# Reshaping an antibody interface against a bacteriocin immunity protein

The target is a bacteriocin immunity protein from Companilactobacillus. The site is a helical surface that mixes hydrophobic and charged side chains, and the binder is an antibody Fv with a heavy and a light chain.

Target sequence: MKQADQERVLKAMRSLSEALNKYHGGTQTAQYVEETISELEKCESKAFVGGFEYYIVKAGMLRTSEGVKLNDIEYKRWHELASMKDLGNDLFFGLGL

Starting design: VH: QVQLQESGPGLVKPSETLSLTCTVSGFPVSGGFWHWVRQAPGKGLEWLGVITQDGITLYNTPFTSRLTISVDTSKNQFSLKLSSVTAADTAVYYCARVDDLAFDHWGQGTLVTVSS VL: EIVLTQSPDFQSVTPKEKVTITCRASQSVSKDLHWYQQKPDQSPKLLIKHANQLQSGIPSRFSGSGSGTDFTLTINSLEAEDAATYYCQQFKSAPLTFGQGTKLEIK

This is the structural model for those sequences.
């Protein structure tokens, strides 16, 4: 994953984090997104990809466990971010929903 | 209550594909996080992978080229396919659900033996 | 990959004795660590989640503690039915990993 693609992912995560804190502040889901942004900012290329892939799975688990129901703003940002799963793999089809 | 049950052939020949199905009752498969875990005879537990409610998969590194996890919402099932098996793939295979970041429900397990 | 190392691998223990099992992580897992009990020919059973949260229906003689890299499962006043293999398991990062297990036998 190119550094420019990593910055795109981080920007989308910050956008999602903003929405989650506004509408679902105080949840473990919102906290996990913030923590993961901090962790990924420290990562080099390969560690970033692996960390982001796991983030998508674990964030989904937390959202489901807490019963967080995304509004339209949160839903759009969440799924736009999930669609970025394969930006670092040119051979992969990149539709990760 | 949520219940999970593995099914599939107990014997698979080397180089063939191991195929298992987990039937879920008491909860829609489209709403959960579904894992496969295995345990070789007399050995510990090994996580294989997960499929999310959005159909996103994540596999343990040794299995990324051989493992496929999929969902069939019409039958309320999820499945495992492990290609190119060897004797090292002989194990009890468990399906499991994650809730609150822990494996809270497990199937009873099914032994799959890889032998000529 | 986060490696979980349990100690001891095996212990033969007397009924009513206090038993301590440790789990050490190769890097911090915060409190994302769970304990399972597995009896022969049975599926694993969740005992404790998030290091110290005892599951409903689990006897109060079981408790967990720790954070970061060092975790402990404690059984106060061991009962005969507690003979099993115990696994720690981390949910901090993929791949999800288990400790190698600790087998307890009753003398």
């Amino acid at each position: 994953m190119k550094q420019a693609d990593q910055e795109r992912v981080l920007k989308a995560m910050r956008s999602l984090s903003e929405a989650l804190n506004k509408y679902h502040g105080g949840t473990q889901t919102a906290q996990y997104v913030e923590e993961t942004i901090s962790e990924l900012e420290k990562c080099e290329s390969k560690a970033f990809v692996g960390g982001f892939e796991y983030y998508i799975v674990k964030a989904g688990m937390l959202r489901t466990s807490e019963g967080v129901k995304l509004n339209d703003i949160e839903y759009k940002r969440w799924h736009e971010l999930a669609s970025m799963k394969d930006l670092g793999n040119d051979l992969f089809f990149g539709l990760g929903l | 209550q949520v219940q999970l049950q593995e099914s599939g052939p107990g014997l698979v020949k080397p180089s063939e594909t191991l195929s298992l199905t987990c039937t879920v009752s008491g909860f829609p498969v489209s709403g959960g996080f579904w894992h496969w875990v295995r345990q070789a005879p007399g050995k510990g537990l090994e996580w294989l992978g997960v499929i999310t409610q959005d159909g996103i998969t994540l596999y343990n590194t040794p299995f990324t080229s051989r493992l496929t996890i999929s969902v069939d919402t019409s039958k309320n099932q999820f499945s495992l396919k492990l290609s190119s098996v060897t004797a090292a793939d002989t194990a009890v295979y468990y399906c499991a659900r994650v809730d609150d970041l822990a494996f809270d429900h497990w199937g009873q397990g099914t032994l799959v033996t890889v032998s000529s | 990959e986060i490696v979980l190392t349990q100690s001891p691998d095996f212990q033969s223990v007397t009924p009513k004795e206090k038993v301590t099992i440790t789990c050490r992580a190769s890097q911090s897992v915060s409190k994302d660590l769970h304990w399972y009990q597995q009896k022969p020919d049975q599926s694993p059973k969740l005992l404790i989640k998030h290091a110290n949260q005892l599951q409903s229906g689990i006897p109060s003689r079981f408790s967990g503690s720790g954070s970061g890299t060092d975790f402990t499962l404690t059984i106060n006043s061991l009962e005969a039915e507690d003979a099993a293999t115990y696994y720690c398991q981390q949910f901090k990062s993929a791949p999800l990993t288990f400790g190698q297990g600790t087998k307890l036998e009753i003398k």

Residues are numbered sequentially along each chain, not by an antibody scheme. At the start, target Y54, V57 and M61 meet hydrophobic residues of the antibody. Beside them, target K58 forms a salt bridge with light D32, and target T64 forms a hydrogen bond with heavy Q53.

Each candidate is built on the best design so far, the incumbent, and compared with it. Every structure and every shift in binding described here is a computed prediction, unconfirmed by experiment.

## Heavy CDR-H2 and light CDR-L3

The first candidate, heavy D54F, is predicted to destabilize the complex. The aspartate only grazes target R63, H79 and L97, and the phenylalanine is just as loosely placed near target F92 and L95. The mutation probably gives up a charge that suits the nearby arginine without burying the ring in return.

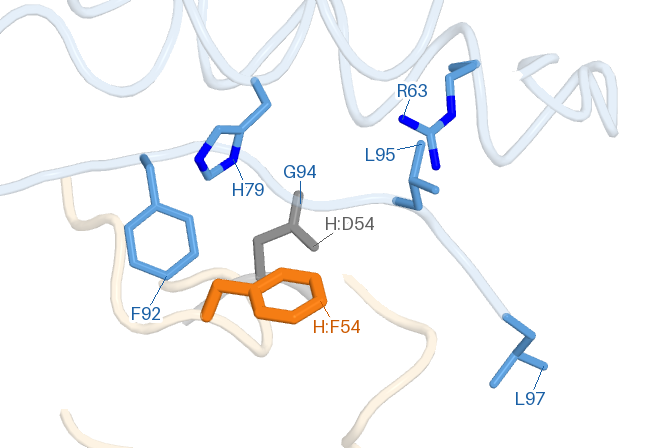
Heavy D54F near target R63, H79, F92 and L95, with the old side chain in gray, the new one in orange and target residues in blue. Each close-up shows one of several predicted models, with close polar atoms joined by dashes; some don't hold up in repeat predictions, and the text doesn't count them.

Heavy L58A with light K92Q is predicted to be very harmful. In the incumbent, heavy L58 rests against target Y54 and V57, while light K92 skims target E39, Y54 and K58. The candidate cannot be placed reliably on the target, so its new contacts are unknown. Lost leucine packing is a plausible cause, but the two mutations cannot be separated.

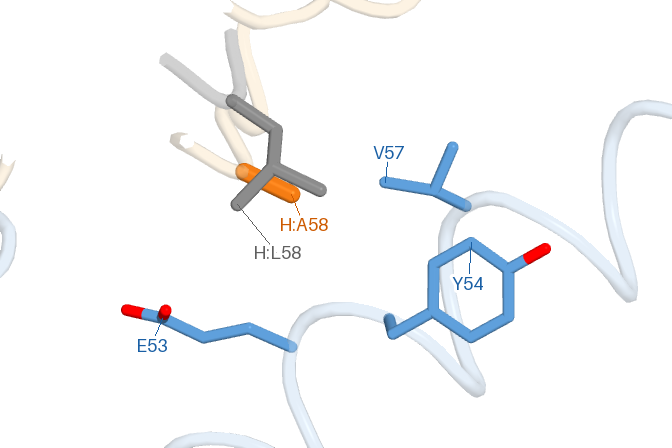
Heavy L58A with target E53, Y54 and V57.

## Heavy CDR-H1 beside target T64

Heavy F33D is predicted to stabilize the complex greatly. The phenylalanine lies against target G60, M61 and T64. The aspartate still touches M61 and T64 and adds a hydrogen bond to T64, while heavy D54 gains a salt bridge with target R63.

A threonine hydroxyl can donate a hydrogen bond to a carboxylate, which may be why this spot prefers a short polar residue to a ring. The change at heavy D54 also shows why it pays to inspect the neighbours of a mutation. This candidate becomes the incumbent.

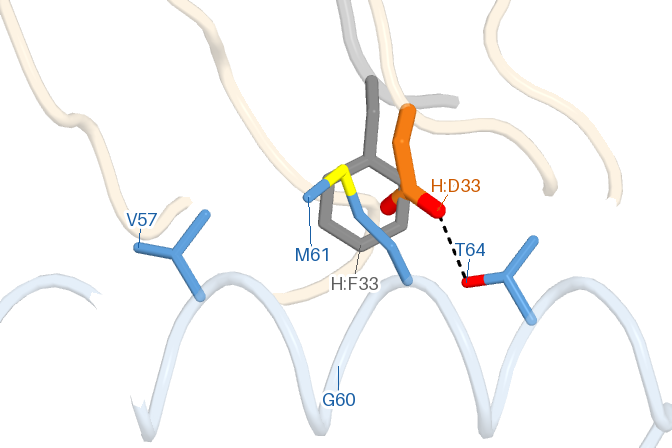
Heavy F33D with target V57, G60, M61 and T64.

Heavy G31S is predicted to be harmless, though no help. Glycine and serine both sit at the fringe of target T64, so the added hydroxyl appears to find no partner. The incumbent keeps its glycine.

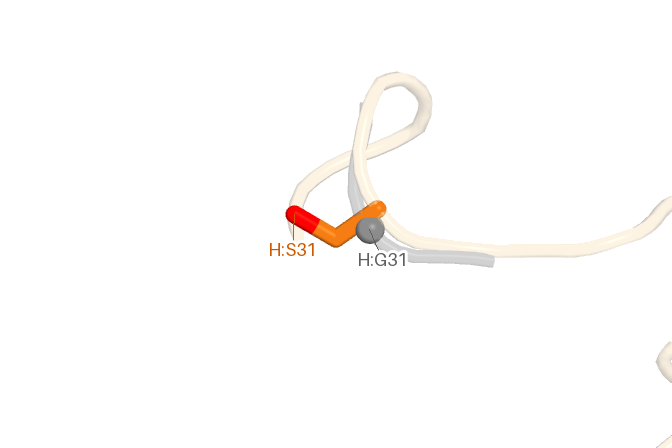
Heavy G31S, with no target residue near enough to be drawn.

## The loops around target I56, V57 and S65

Together, heavy L58Y and heavy D99N are predicted to destabilize the complex. The tyrosine keeps the leucine's contacts with target Y54 and V57 and extends to E53. Heavy position 99 hardly reaches target S65 in either form. These contacts do not explain the loss, which could come from the larger ring, the removed charge or both.

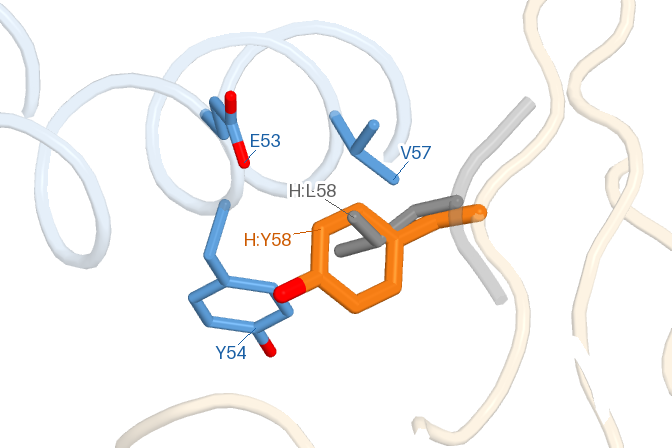
Heavy L58Y with target E53, Y54 and V57.

The pairing of heavy I56F with light S93A is predicted to be harmful. Heavy I56 leans on target I56 and K85, and the phenylalanine adds target A82. Light position 93 stays at the margin of target Y54. No lost contact accounts for the result, a reminder that touching more of the target need not improve a design.

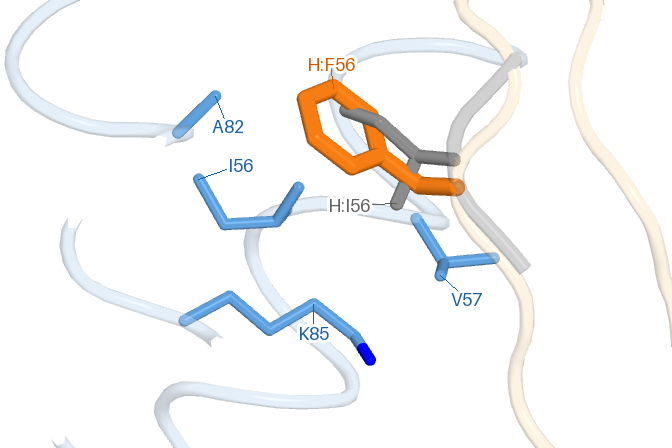
Heavy I56F with target I56, V57, A82 and K85.

A candidate carrying heavy T52N and heavy D99N is predicted to destabilize the complex. Heavy T52 packs against target V57, whereas the asparagine hydrogen-bonds to that residue's backbone. Heavy N99 remains peripheral to target S65, and heavy D33 loses its hydrogen bond to target T64.

The new bond may come at the price of better interactions. However, heavy D99N has now appeared in two unfavorable pairs, so it may share the blame.

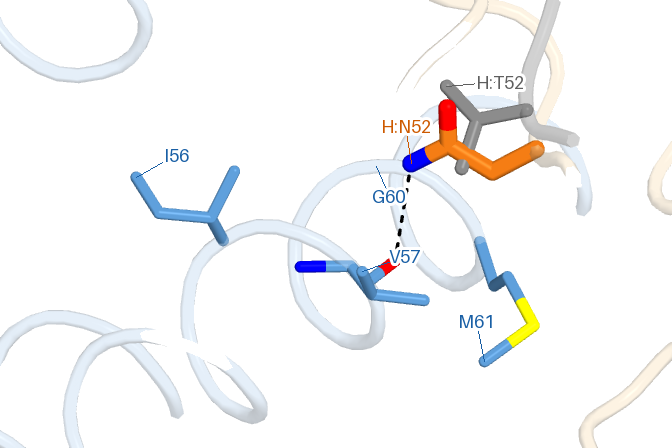
Heavy T52N with target I56, V57, G60 and M61.

## The light chain and target K58

Light Q55E with light F91H is predicted to be helpful. Light position 55 has no lasting contact with the target before or after. Light F91 makes backbone hydrogen bonds with target Y54 and K58 and lies against M61. The histidine keeps the backbone bonds and exchanges the methionine contact for a further hydrogen bond to K58.

An unprotonated histidine nitrogen can accept a hydrogen bond from lysine, which offers a likely explanation, although a longer-range effect of the glutamate cannot be excluded. Both mutations pass into the new incumbent.

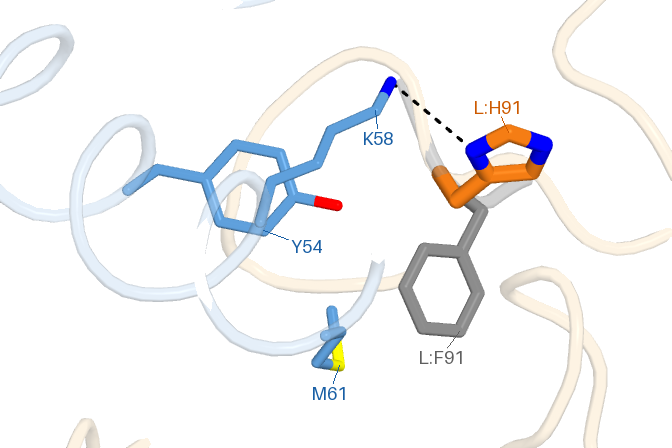
Light F91H with target Y54, K58 and M61.

## Heavy CDR-H2 near target K85 and R63

On its own, heavy I56F is predicted to leave stability about unchanged. The ring keeps the contact with target I56 and trades K85 for A82, apparently an even exchange. This casts suspicion on light S93A in the earlier pair, though the incumbent has changed since then. The phenylalanine is not adopted.

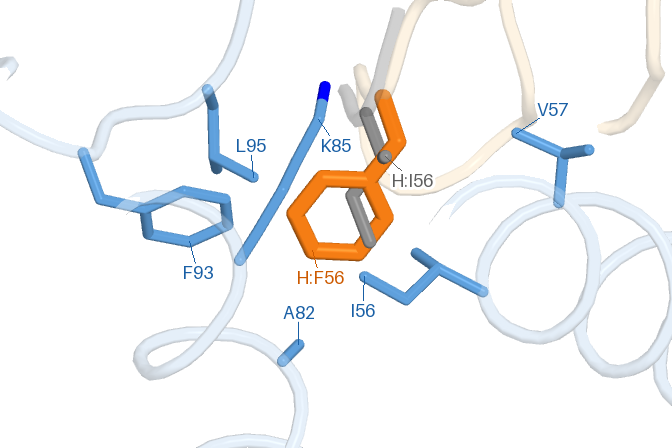
Heavy I56F with target I56, A82, K85, F93 and L95.

Heavy Q53E is predicted to be neutral. The glutamine's hydrogen bond to target T64 gives way to a salt bridge with target R63. One polar interaction replaces another, seemingly of similar worth, and the incumbent stands.

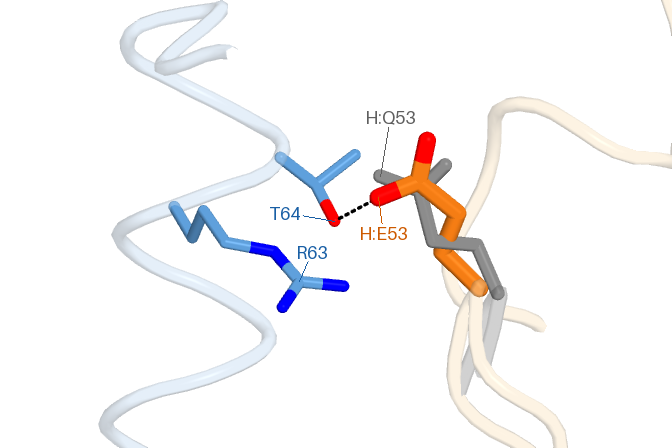
Heavy Q53E with target R63 and T64.

## The loops around target Y54 and M61

Combining heavy L101Q with light K92Y is predicted to destabilize the complex severely. In the incumbent, heavy L101 nestles against target K58, M61 and L62, and light K92 now forms a salt bridge with target E39. No dependable bound arrangement emerges for the candidate. It puts an amide in place of a hydrophobic anchor and removes the charge needed for the salt bridge, and either could be costly.

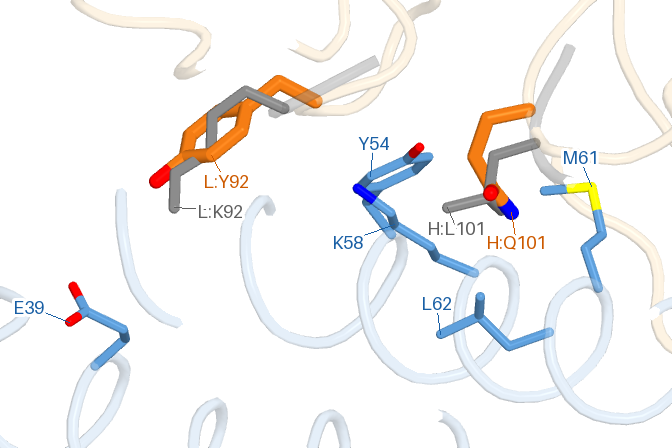
Heavy L101Q and light K92Y with target E39, Y54, K58, M61 and L62.

Heavy I56N with light A94G is predicted to stabilize the complex. The asparagine stays against target I56 but lets go of K85, and the glycine gives up most of the alanine's contact with target Y54. Elsewhere, heavy V50 comes to rest on target V57, and heavy D54 on target H79.

Both mutated positions thus touch less of the target while other residues touch more. Trimming them may let the loops settle more closely, though neither mutation can be credited alone. Both are carried forward.

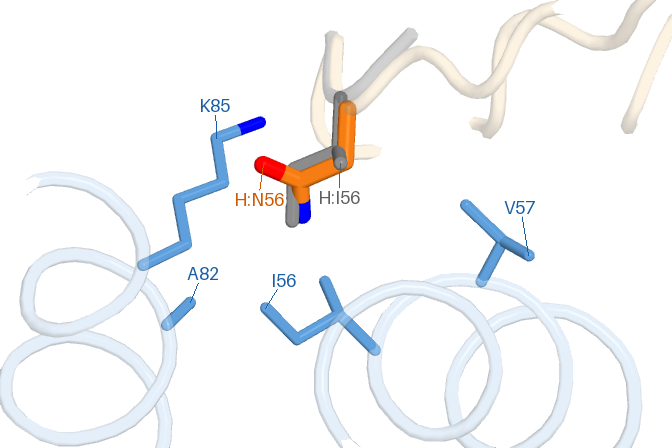
Heavy I56N with target I56, V57, A82 and K85.

Heavy D100R plus light L96Y is predicted to be harmful. Heavy D100 only brushes target S65, whereas the arginine makes a backbone hydrogen bond with it. Light position 96 meets target Y54 as either leucine or tyrosine, but light H91 loses its additional hydrogen bond to target K58. That loss may outweigh the gain, whether it stems from the bulkier ring or the charge reversal. The incumbent is retained.

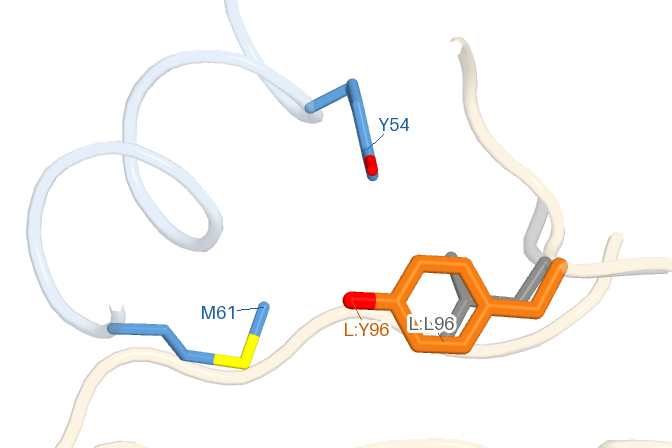
Light L96Y with target Y54 and M61.

## Along light CDR-L3

Light H91Q with light S93M is predicted to make little difference. The glutamine reproduces the histidine's backbone bonds to target Y54 and K58 and its further hydrogen bond to K58. Light position 93 still only grazes Y54. The result suggests that position 91 benefits from a hydrogen-bonding group and does not need a ring. Neither mutation is kept.

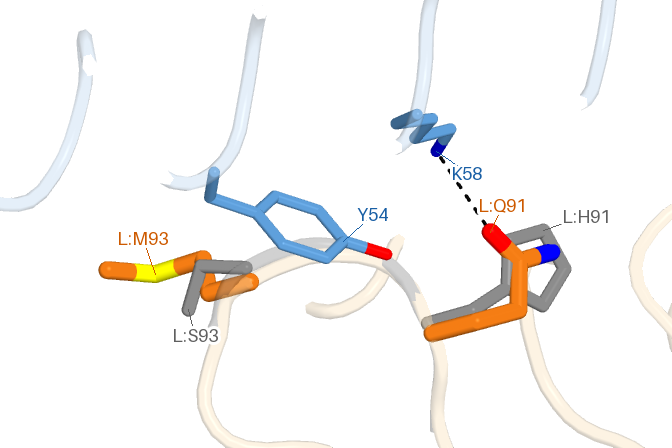
Light H91Q and light S93M with target Y54 and K58.

Light H91W with light K92R is predicted to be very harmful. The tryptophan keeps the backbone bonds and spreads across target Y54, V57 and M61, but lacks the histidine's extra bond to K58. The arginine makes backbone hydrogen bonds with target Y54 and K58 in place of the lysine's salt bridge with E39.

Packing is also lost between heavy V50 and target V57, heavy L101 and target K58, and light L96 and target Y54. The large indole may be crowding out its neighbours, although the arginine could contribute too.

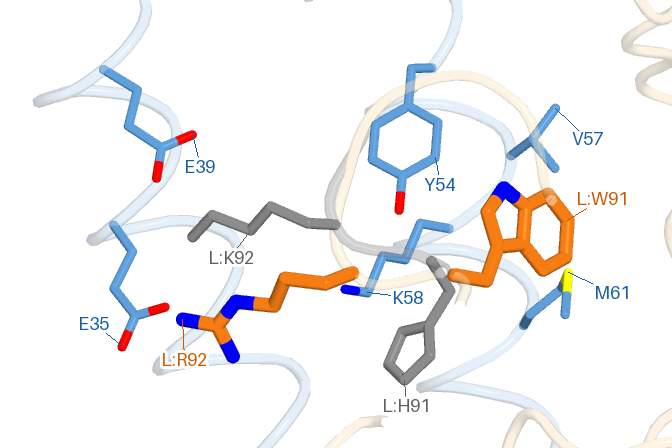
Light H91W and light K92R with target E39, Y54, V57, K58 and M61.

## The whole interface

The best design carries heavy F33D and I56N together with light Q55E, F91H and A94G. Its interface is modelled with confidence, and its complex is predicted to be far more stable than the starting one.

Final design: VH: QVQLQESGPGLVKPSETLSLTCTVSGFPVSGGDWHWVRQAPGKGLEWLGVITQDGNTLYNTPFTSRLTISVDTSKNQFSLKLSSVTAADTAVYYCARVDDLAFDHWGQGTLVTVSS VL: EIVLTQSPDFQSVTPKEKVTITCRASQSVSKDLHWYQQKPDQSPKLLIKHANQLESGIPSRFSGSGSGTDFTLTINSLEAEDAATYYCQQHKSGPLTFGQGTKLEIK

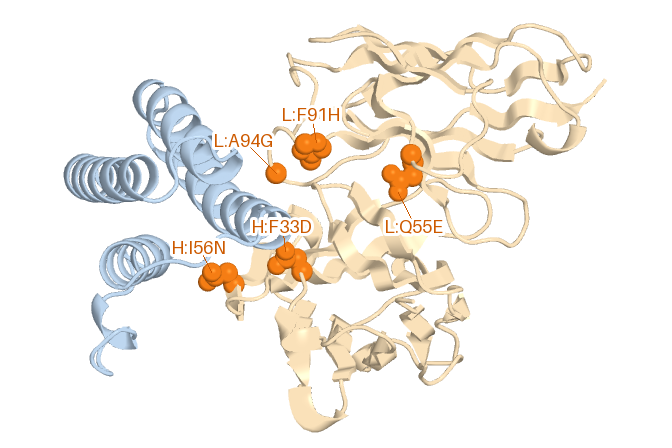
The whole final complex, with the target in pale blue, the binder in pale orange and the side chains that differ from the start as orange spheres.

The predictions favor aliphatic packing across the hydrophobic middle of this site. Heavy L58 and light L96 cover target Y54, heavy V50, T52 and L58 meet target V57, and heavy V98 and L101 cover target M61.

Around that middle, they favor compact polar groups and complementary charges. Heavy D33, the clearest single gain, joins heavy Q53 in hydrogen bonding to target T64. Heavy D54 pairs with target R63, hydrogen-bonds to W78 and touches H79. Target K58 is best served by light D32 and a hydrogen-bond acceptor such as histidine or glutamine at light 91, while light K92 complements target E39. Heavy 56 tolerates varied side chains, and fares best as asparagine alongside glycine at light 94.

The predictions argue against phenylalanine at heavy 33 or 54. With less certainty, because those mutations came in pairs, they also argue against replacing the leucines, heavy T52 or light K92, and against tryptophan at light 91. No candidate that introduces phenylalanine, tyrosine or tryptophan improves on its incumbent, so any new contact should be weighed against the packing and hydrogen bonds it displaces.